User: The site on this acyl carrier protein from Actinomycetes mixes exposed hydrocarbon with charged and hydroxyl side chains. How can a minibinder cover the greasy parts while satisfying the polar ones?

Target: MPAADPSLSTRLRGMSAGERERLLLDVVTECTSSVLGYHDPAELEPDLTFPEAGVDSLTATEIRGRIAARIGVPVPRARFDAGTTLAEAAVILAALVAEAHEASDV

Starting binder: SPNLTPEERRREEIKAILYPIFDAVANAILYIIHRGLHERDPVAREIYETLTRIFKFLDRTLNELA

Structure prediction before any mutation:
């Protein structure tokens, strides 16, 4: 899949807040499972924290990089706490996307 | 926020300096690992070991400042 998918970026702009969060949860789950080597992304339930899923600080950096490439916006470590769940990460990403859209429109 | 104490402001300033450095170090480690350079080249291994020590320091420091 290409790194900065214009179709995903465009789709995110056209979605409601709830739809955006659901799609971003799928992106989080897919990127996390890929970095950790899970065969079945369904093993990563939304209420798991990243440490519970097996993510450490180095793999977290790799995951954030892959997400950033997929959604076309930076995903900085500063926005996430150690106890963040996958579902909470989706909410944070939705905020980052919204902030990036606001910066573009100005 | 505009209501940060001087100490809270200093902590935020330090974190702003450290986050880009943390990312650069982490990405360099990932680059070396993904290509197996540390297994094939003694200089790359030395760089990898040094970067890993720096990464652990930065990770710990950022957690303490959080």
């Amino acid at each position: 899949m290409p790194a900065a998918d214009p179709s995903l970026s465009t789709r995110l702009r056209g979605m409601s807040a709830g739809e955006r969060e659901r799609l971003l949860l799928d992106v989080v789950t897919e990127c996390t499972s890929s970095v950790l080597g899970y065969h079945d992304p369904a093993e990563l339930e939304p209420d798991l924290t990243f440490p519970e899923a097996g993510v450490d600080s180095l793999t977290a950096t790799e995951i954030r990089g892959r997400i950033a490439a997929r959604i076309g916006v930076p995903v900085p470590r500063a926005r996430f706490d150690a106890g963040t769940t996958l579902a909470e990460a989706a909410v944070i990403l939705a905020a980052l996307v919204a902030e990036a859209h606001e910066a573009s429109d100005v | 926020s505009p209501n940060l104490t001087p100490e809270e402001r200093r902590r935020e300033e330090i974190k702003a300096i450290l986050y880009p450095i943390f990312d650069a170090v982490a990405n360099a480690i990932l680059y070396i690992i993904h290509r197996g350079l540390h297994e094939r080249d003694p200089v790359a291994r030395e760089i990898y070991e040094t970067l890993t020590r720096i990464f652990k320091f930065l990770d710990r420091t950022l957690n303490e400042l959080a």

Model: It starts with two helices. On the first, Y19 touches target R77 and A78, F22 touches R77, A26 meets T61, I29 and L30 cover L58, and L30 and H34 reach E62. On the second, F55 covers target S57 and L58, D59 hydrogen-bonds to S57, and D59, L62 and N63 engage R77. These structures and all binding effects are predictions and may be mistaken.

User: What does D23E/A24V do to the binder?

Model: It is expected to enhance affinity and becomes the current lead. D23 had no stable contact, whereas the longer E23 forms a salt bridge with target R64, a plausible source of the gain. Position 24 stays off the target, and binder L30 now touches T61.

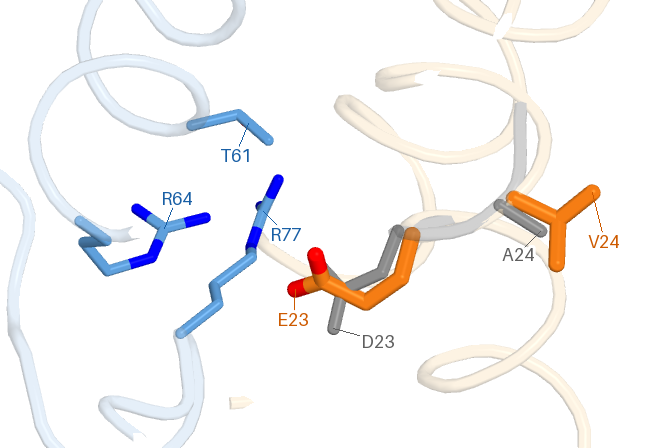
D23E/A24V near target T61, R64 and R77, with old side chains gray, new ones orange and target residues blue. Throughout, dashed lines are the polar contacts of just the one model drawn; the text goes by what most predictions agree on, which may be fewer bonds.

User: And Y19D/T52V?

Model: This is expected to reduce affinity, so neither mutation is kept. Y19 lay against target R77 and A78, but aspartate only grazes R77, suggesting that opposite charge cannot replace the ring's surface. Position 52 makes no lasting contact either way.

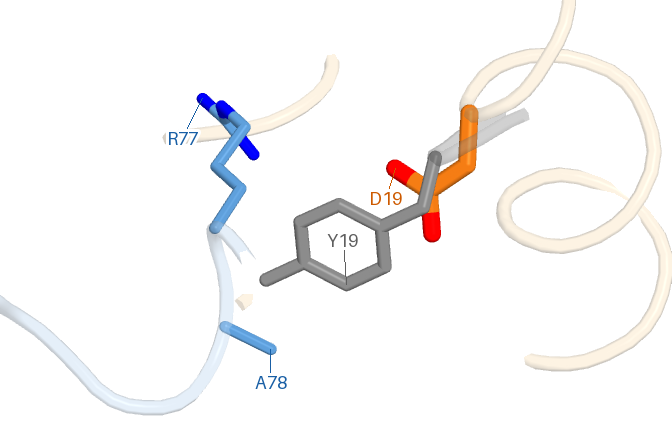
Y19D beside target R77 and A78.

User: What about T52V/F55L?

Model: Affinity is expected to rise, making this the current lead. V52 now meets target L58, which L55 also touches, while F55's contact with S57 goes. Branched hydrocarbons plausibly suit that exposed leucine. Binder E23 trades R64 for a hydrogen bond to R77's backbone, I33 gains E62, and A26 and I29 loosen their contacts.

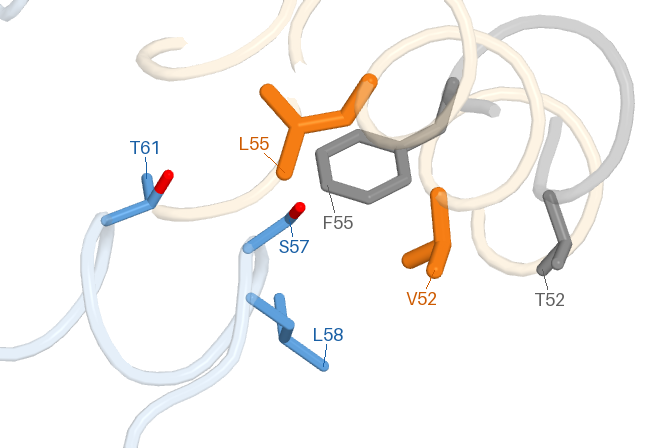
T52V/F55L near target S57, L58 and T61.

User: How does E13R/Y48F fare?

Model: It is expected to enhance affinity and becomes the current lead. The contacts don't explain why: position 13 stays off the target, either ring at 48 only brushes target L58, and binder L55 leaves L58, lying against S57.

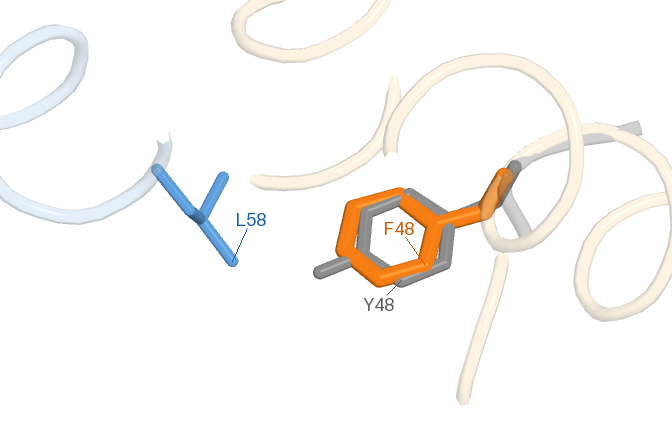
Y48F beside target L58.

User: E23N/I33R?

Model: A large reduction in affinity is expected. Binder R33 adds a salt bridge to target E62, but N23 loses glutamate's contacts with P76 and the R77 backbone. The shorter, neutral side chain may cost more than the new charge pair returns.

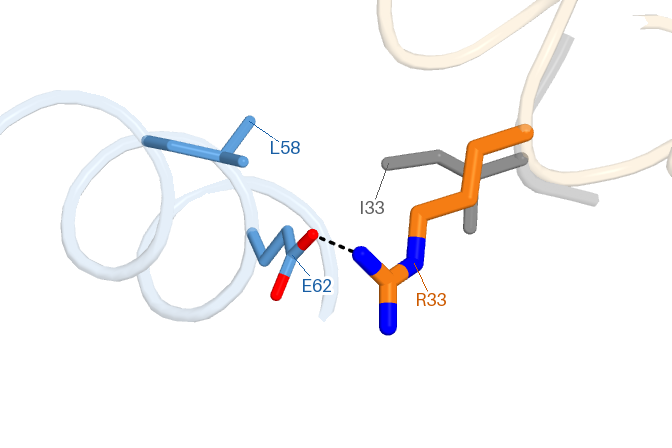
I33R near target L58 and E62.

User: What happens with I29E/V52A?

Model: Expected affinity falls sharply. Alanine loses valine's contact with target L58, and E29, though only skimming it as I29 did, puts charge beside that greasy residue. Either could hurt. Binder L55 also moves from S57 to T61.

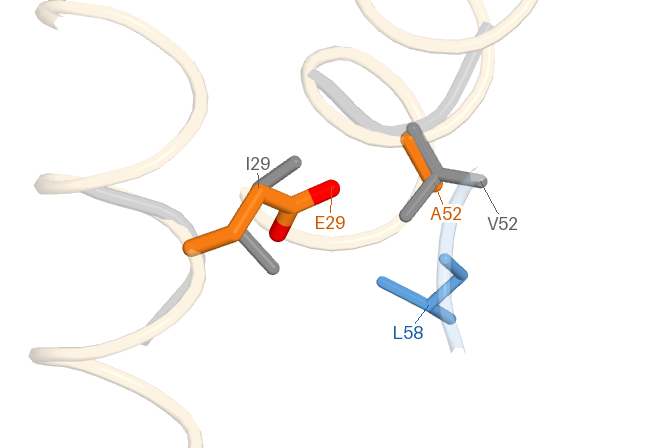
I29E/V52A around target L58.

User: And F22Q/D59T?

Model: The pair is expected to reduce affinity greatly, and no reliable binding arrangement emerges. In the current lead, F22 rests on target R77, while D59 salt-bridges R77 and hydrogen-bonds to S57. Glutamine lacks the ring and threonine the charge, so both may weaken that grip.

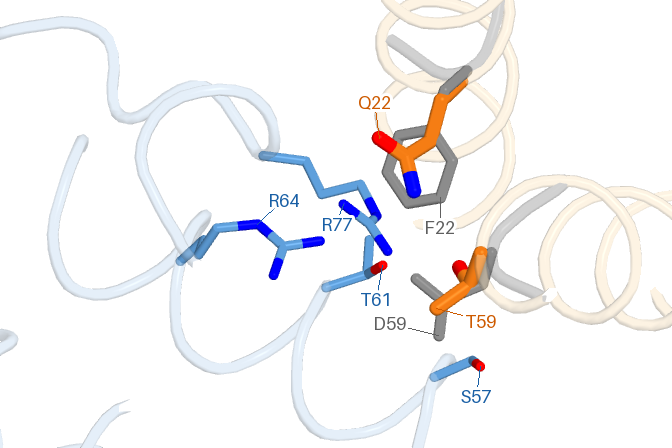
F22Q/D59T overlaid on the earlier pose, with target S57, T61, R64 and R77.

User: What if E23D/L55F restores those starting residues?

Model: Affinity is expected to drop steeply. D23 gives up target P76 and the R77 backbone, hardly reaching R64. Binder F55, I29 and L30 regain L58, but V52 loses it and I33 loses E62. More residues touching L58 apparently cannot make up for these losses.

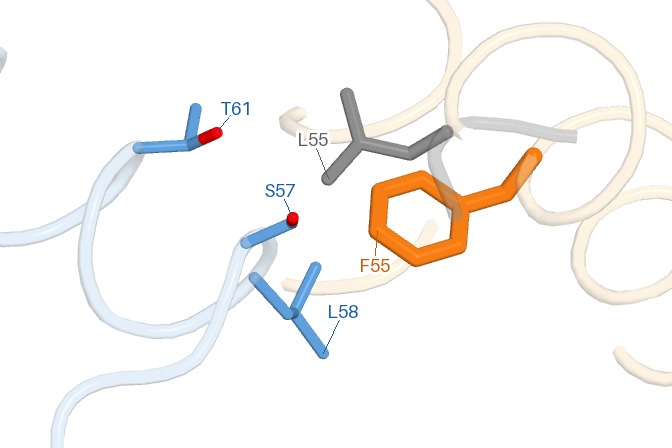
L55F near target S57, L58 and T61.

User: How about F22Q/L30I?

Model: This is expected to reduce affinity substantially. Q22 still touches target R77, and I30 keeps T61 and E62; only binder E23's contact with P76 disappears. The contacts explain little, though the new side chains may fit less closely.

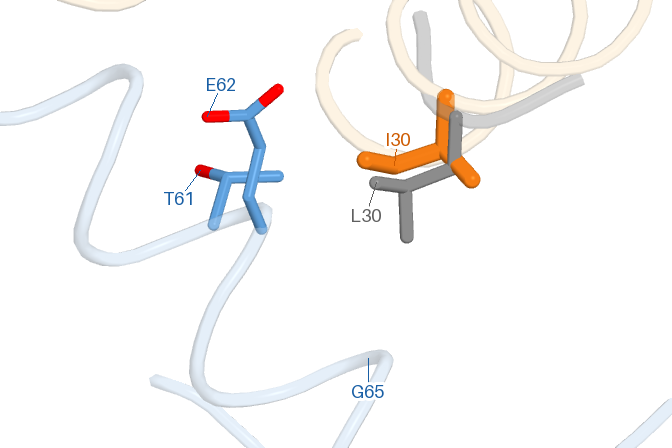
L30I near target T61, E62 and G65.

User: A26R/I29L?

Model: Expected affinity is far lower, with the binder's placement uncertain. A26 and I29 only grazed target T61 and L58, respectively. A long, positive side chain at 26 might crowd the interface or repel the target's arginines, but I29L could contribute too.

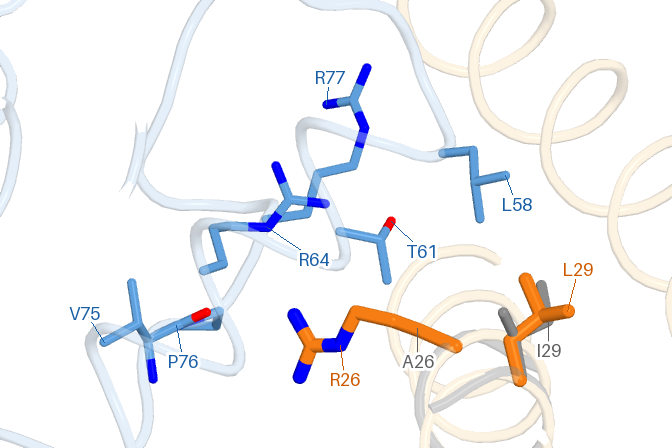
A26R/I29L overlaid on the earlier pose, with target L58, T61, R64 and R77.

User: What does L55I/N63D do?

Model: It is expected to reduce affinity markedly, leaving no dependable pose. L55 touched target S57, and N63 hydrogen-bonded to R77. Aspartate might seem suited to arginine, but it could disturb the arrangement around binder D59, or isoleucine's branching could fit poorly.

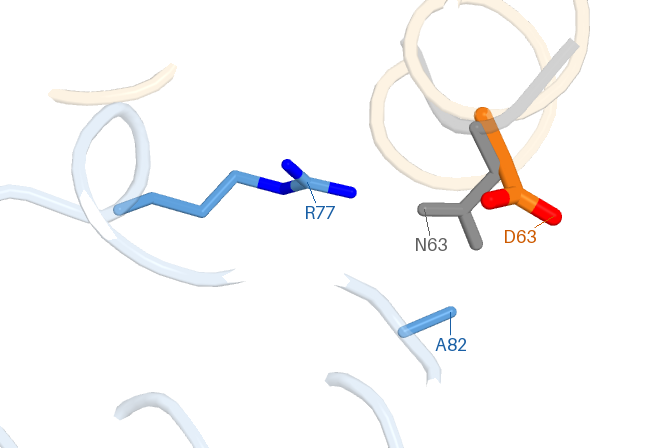
N63D overlaid on the earlier pose, beside target R77 and A82.

User: And F22Q/L55Q?

Model: A large loss of affinity is expected, and the complex cannot be placed confidently. Polar amides replace the hydrophobic groups resting on target R77 and S57, which may weaken both the interface and the packing between the binder's helices.

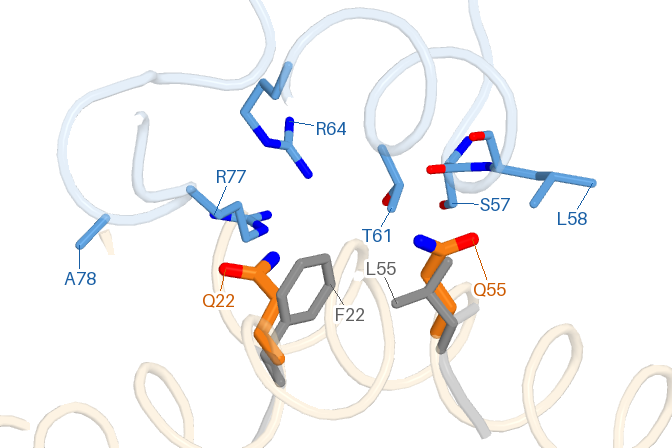
F22Q/L55Q overlaid on the earlier pose, with target S57, L58 and R77.

User: Y19L/L30S?

Model: This design is expected to have much lower affinity. L19 keeps target A78 but loses R77, and binder E23 leaves P76. Small, polar S30 scarcely reaches T61, whereas leucine covered both T61 and E62.

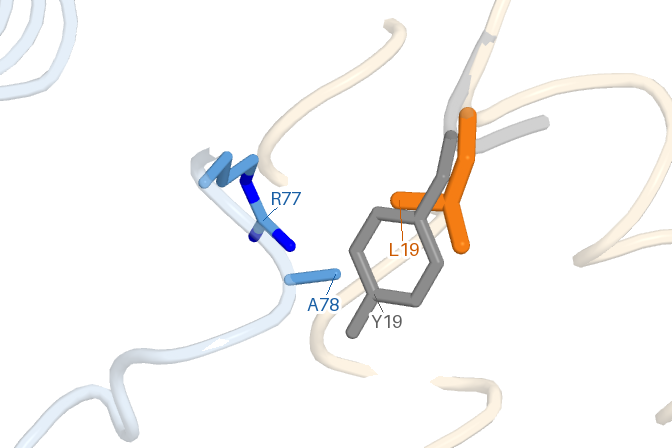
Y19L beside target R77 and A78.

User: What about Y19L/L62I?

Model: Expected affinity is about unchanged, and the current lead stays. L19 again keeps only target A78, and binder E23 again leaves P76. I62 preserves leucine's contact with R77, and binder H34 picks up target M1. Since Y19L is tolerated here, L30S probably drove the previous loss.

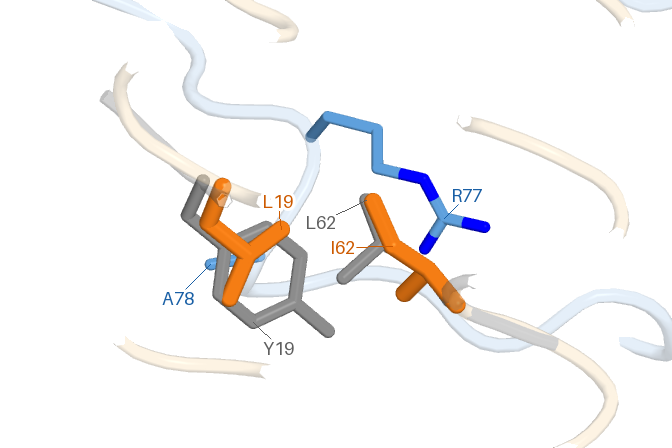
Y19L/L62I near target R77 and A78.

User: L55E/D59P?

Model: These are expected to reduce affinity severely, and no convincing pose results. Glutamate puts charge where leucine met target S57. Proline removes the carboxylate serving S57 and R77, and may also kink the binder's second helix.

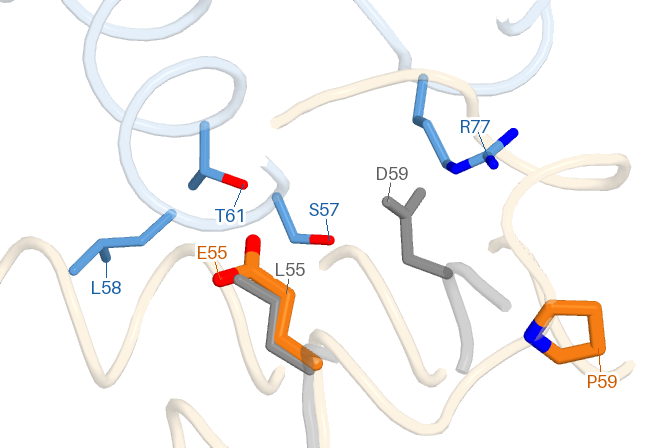
L55E/D59P overlaid on the earlier pose, with target S57, L58, T61 and R77.

User: How does L55T/L62A fare?

Model: Affinity is expected to decline greatly, with the binding geometry unresolved. Both leucines shrink, plausibly removing hydrophobic cover from target S57 and R77.

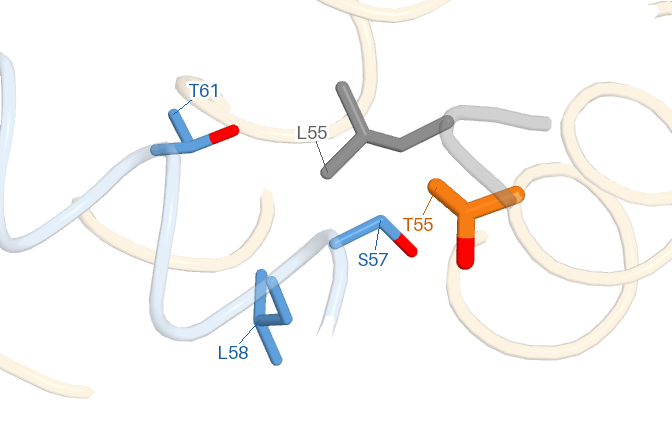
L55T near target S57, L58 and T61.

User: And F22Q/I33K?

Model: A steep reduction in affinity is expected. The binder shifts: Q22 moves from target R77 to S57, and K33 loses isoleucine's contact with E62 without forming a salt bridge. Binder A26 gains T61, and I29 and L30 gain L58, but Y19 loses A78 and E23 loses P76 and the R77 backbone. Every design containing F22Q fares poorly, suggesting the ring matters, though it never changes alone.

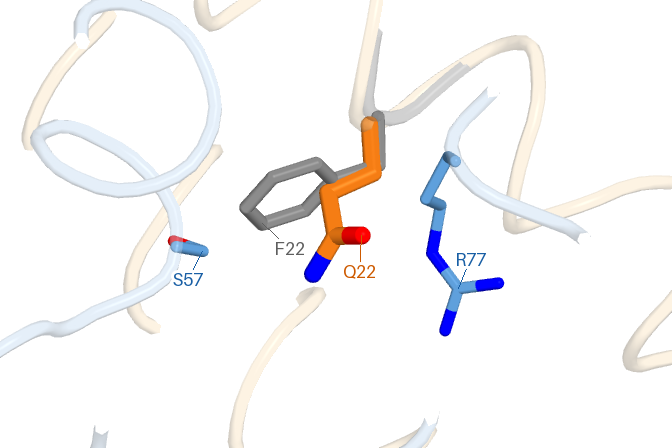
F22Q near target S57 and R77, with the old binder overlaid on the new pose.

User: Which design is best overall?

Model: The one carrying E13R/D23E/A24V/Y48F/T52V/F55L. It is expected to enhance affinity greatly over the start, and its interface is confidently modelled.

Final binder: SPNLTPEERRRERIKAILYPIFEVVANAILYIIHRGLHERDPVAREIFETLVRILKFLDRTLNELA

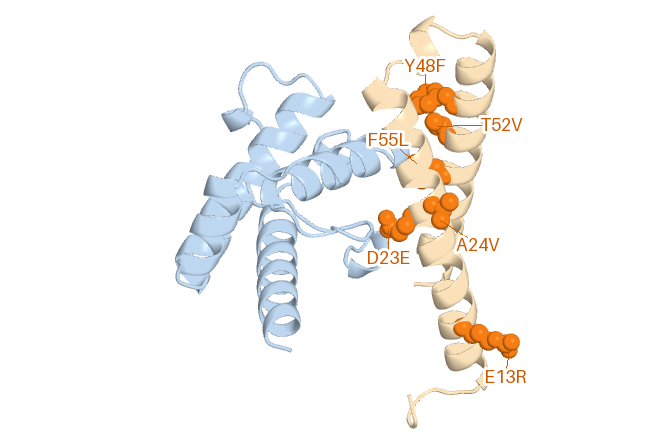
The final complex, with the target pale blue, the binder pale orange and side chains that differ from the start as orange spheres.

User: So what does this target want?

Model: The predictions favor surrounding target R77 with both hydrocarbon and polar partners: binder Y19, F22 and L62 for packing, D59 for a salt bridge, N63 for a hydrogen bond, and E23 to reach its backbone. D59 also hydrogen-bonds to target S57. Elsewhere they favor aliphatic side chains, with V52 on target L58, L55 on S57, L30 across T61 and E62, and I33 on E62. Leucine at 19 with isoleucine at 62 appears tolerable.

They disfavor shortening E23, removing D59's charge, enlarging A26, and putting polar or charged groups at 19, 22, 29, 30, 33 or 55, even near an opposite charge. Because mutations came in pairs, these individual preferences remain inferences.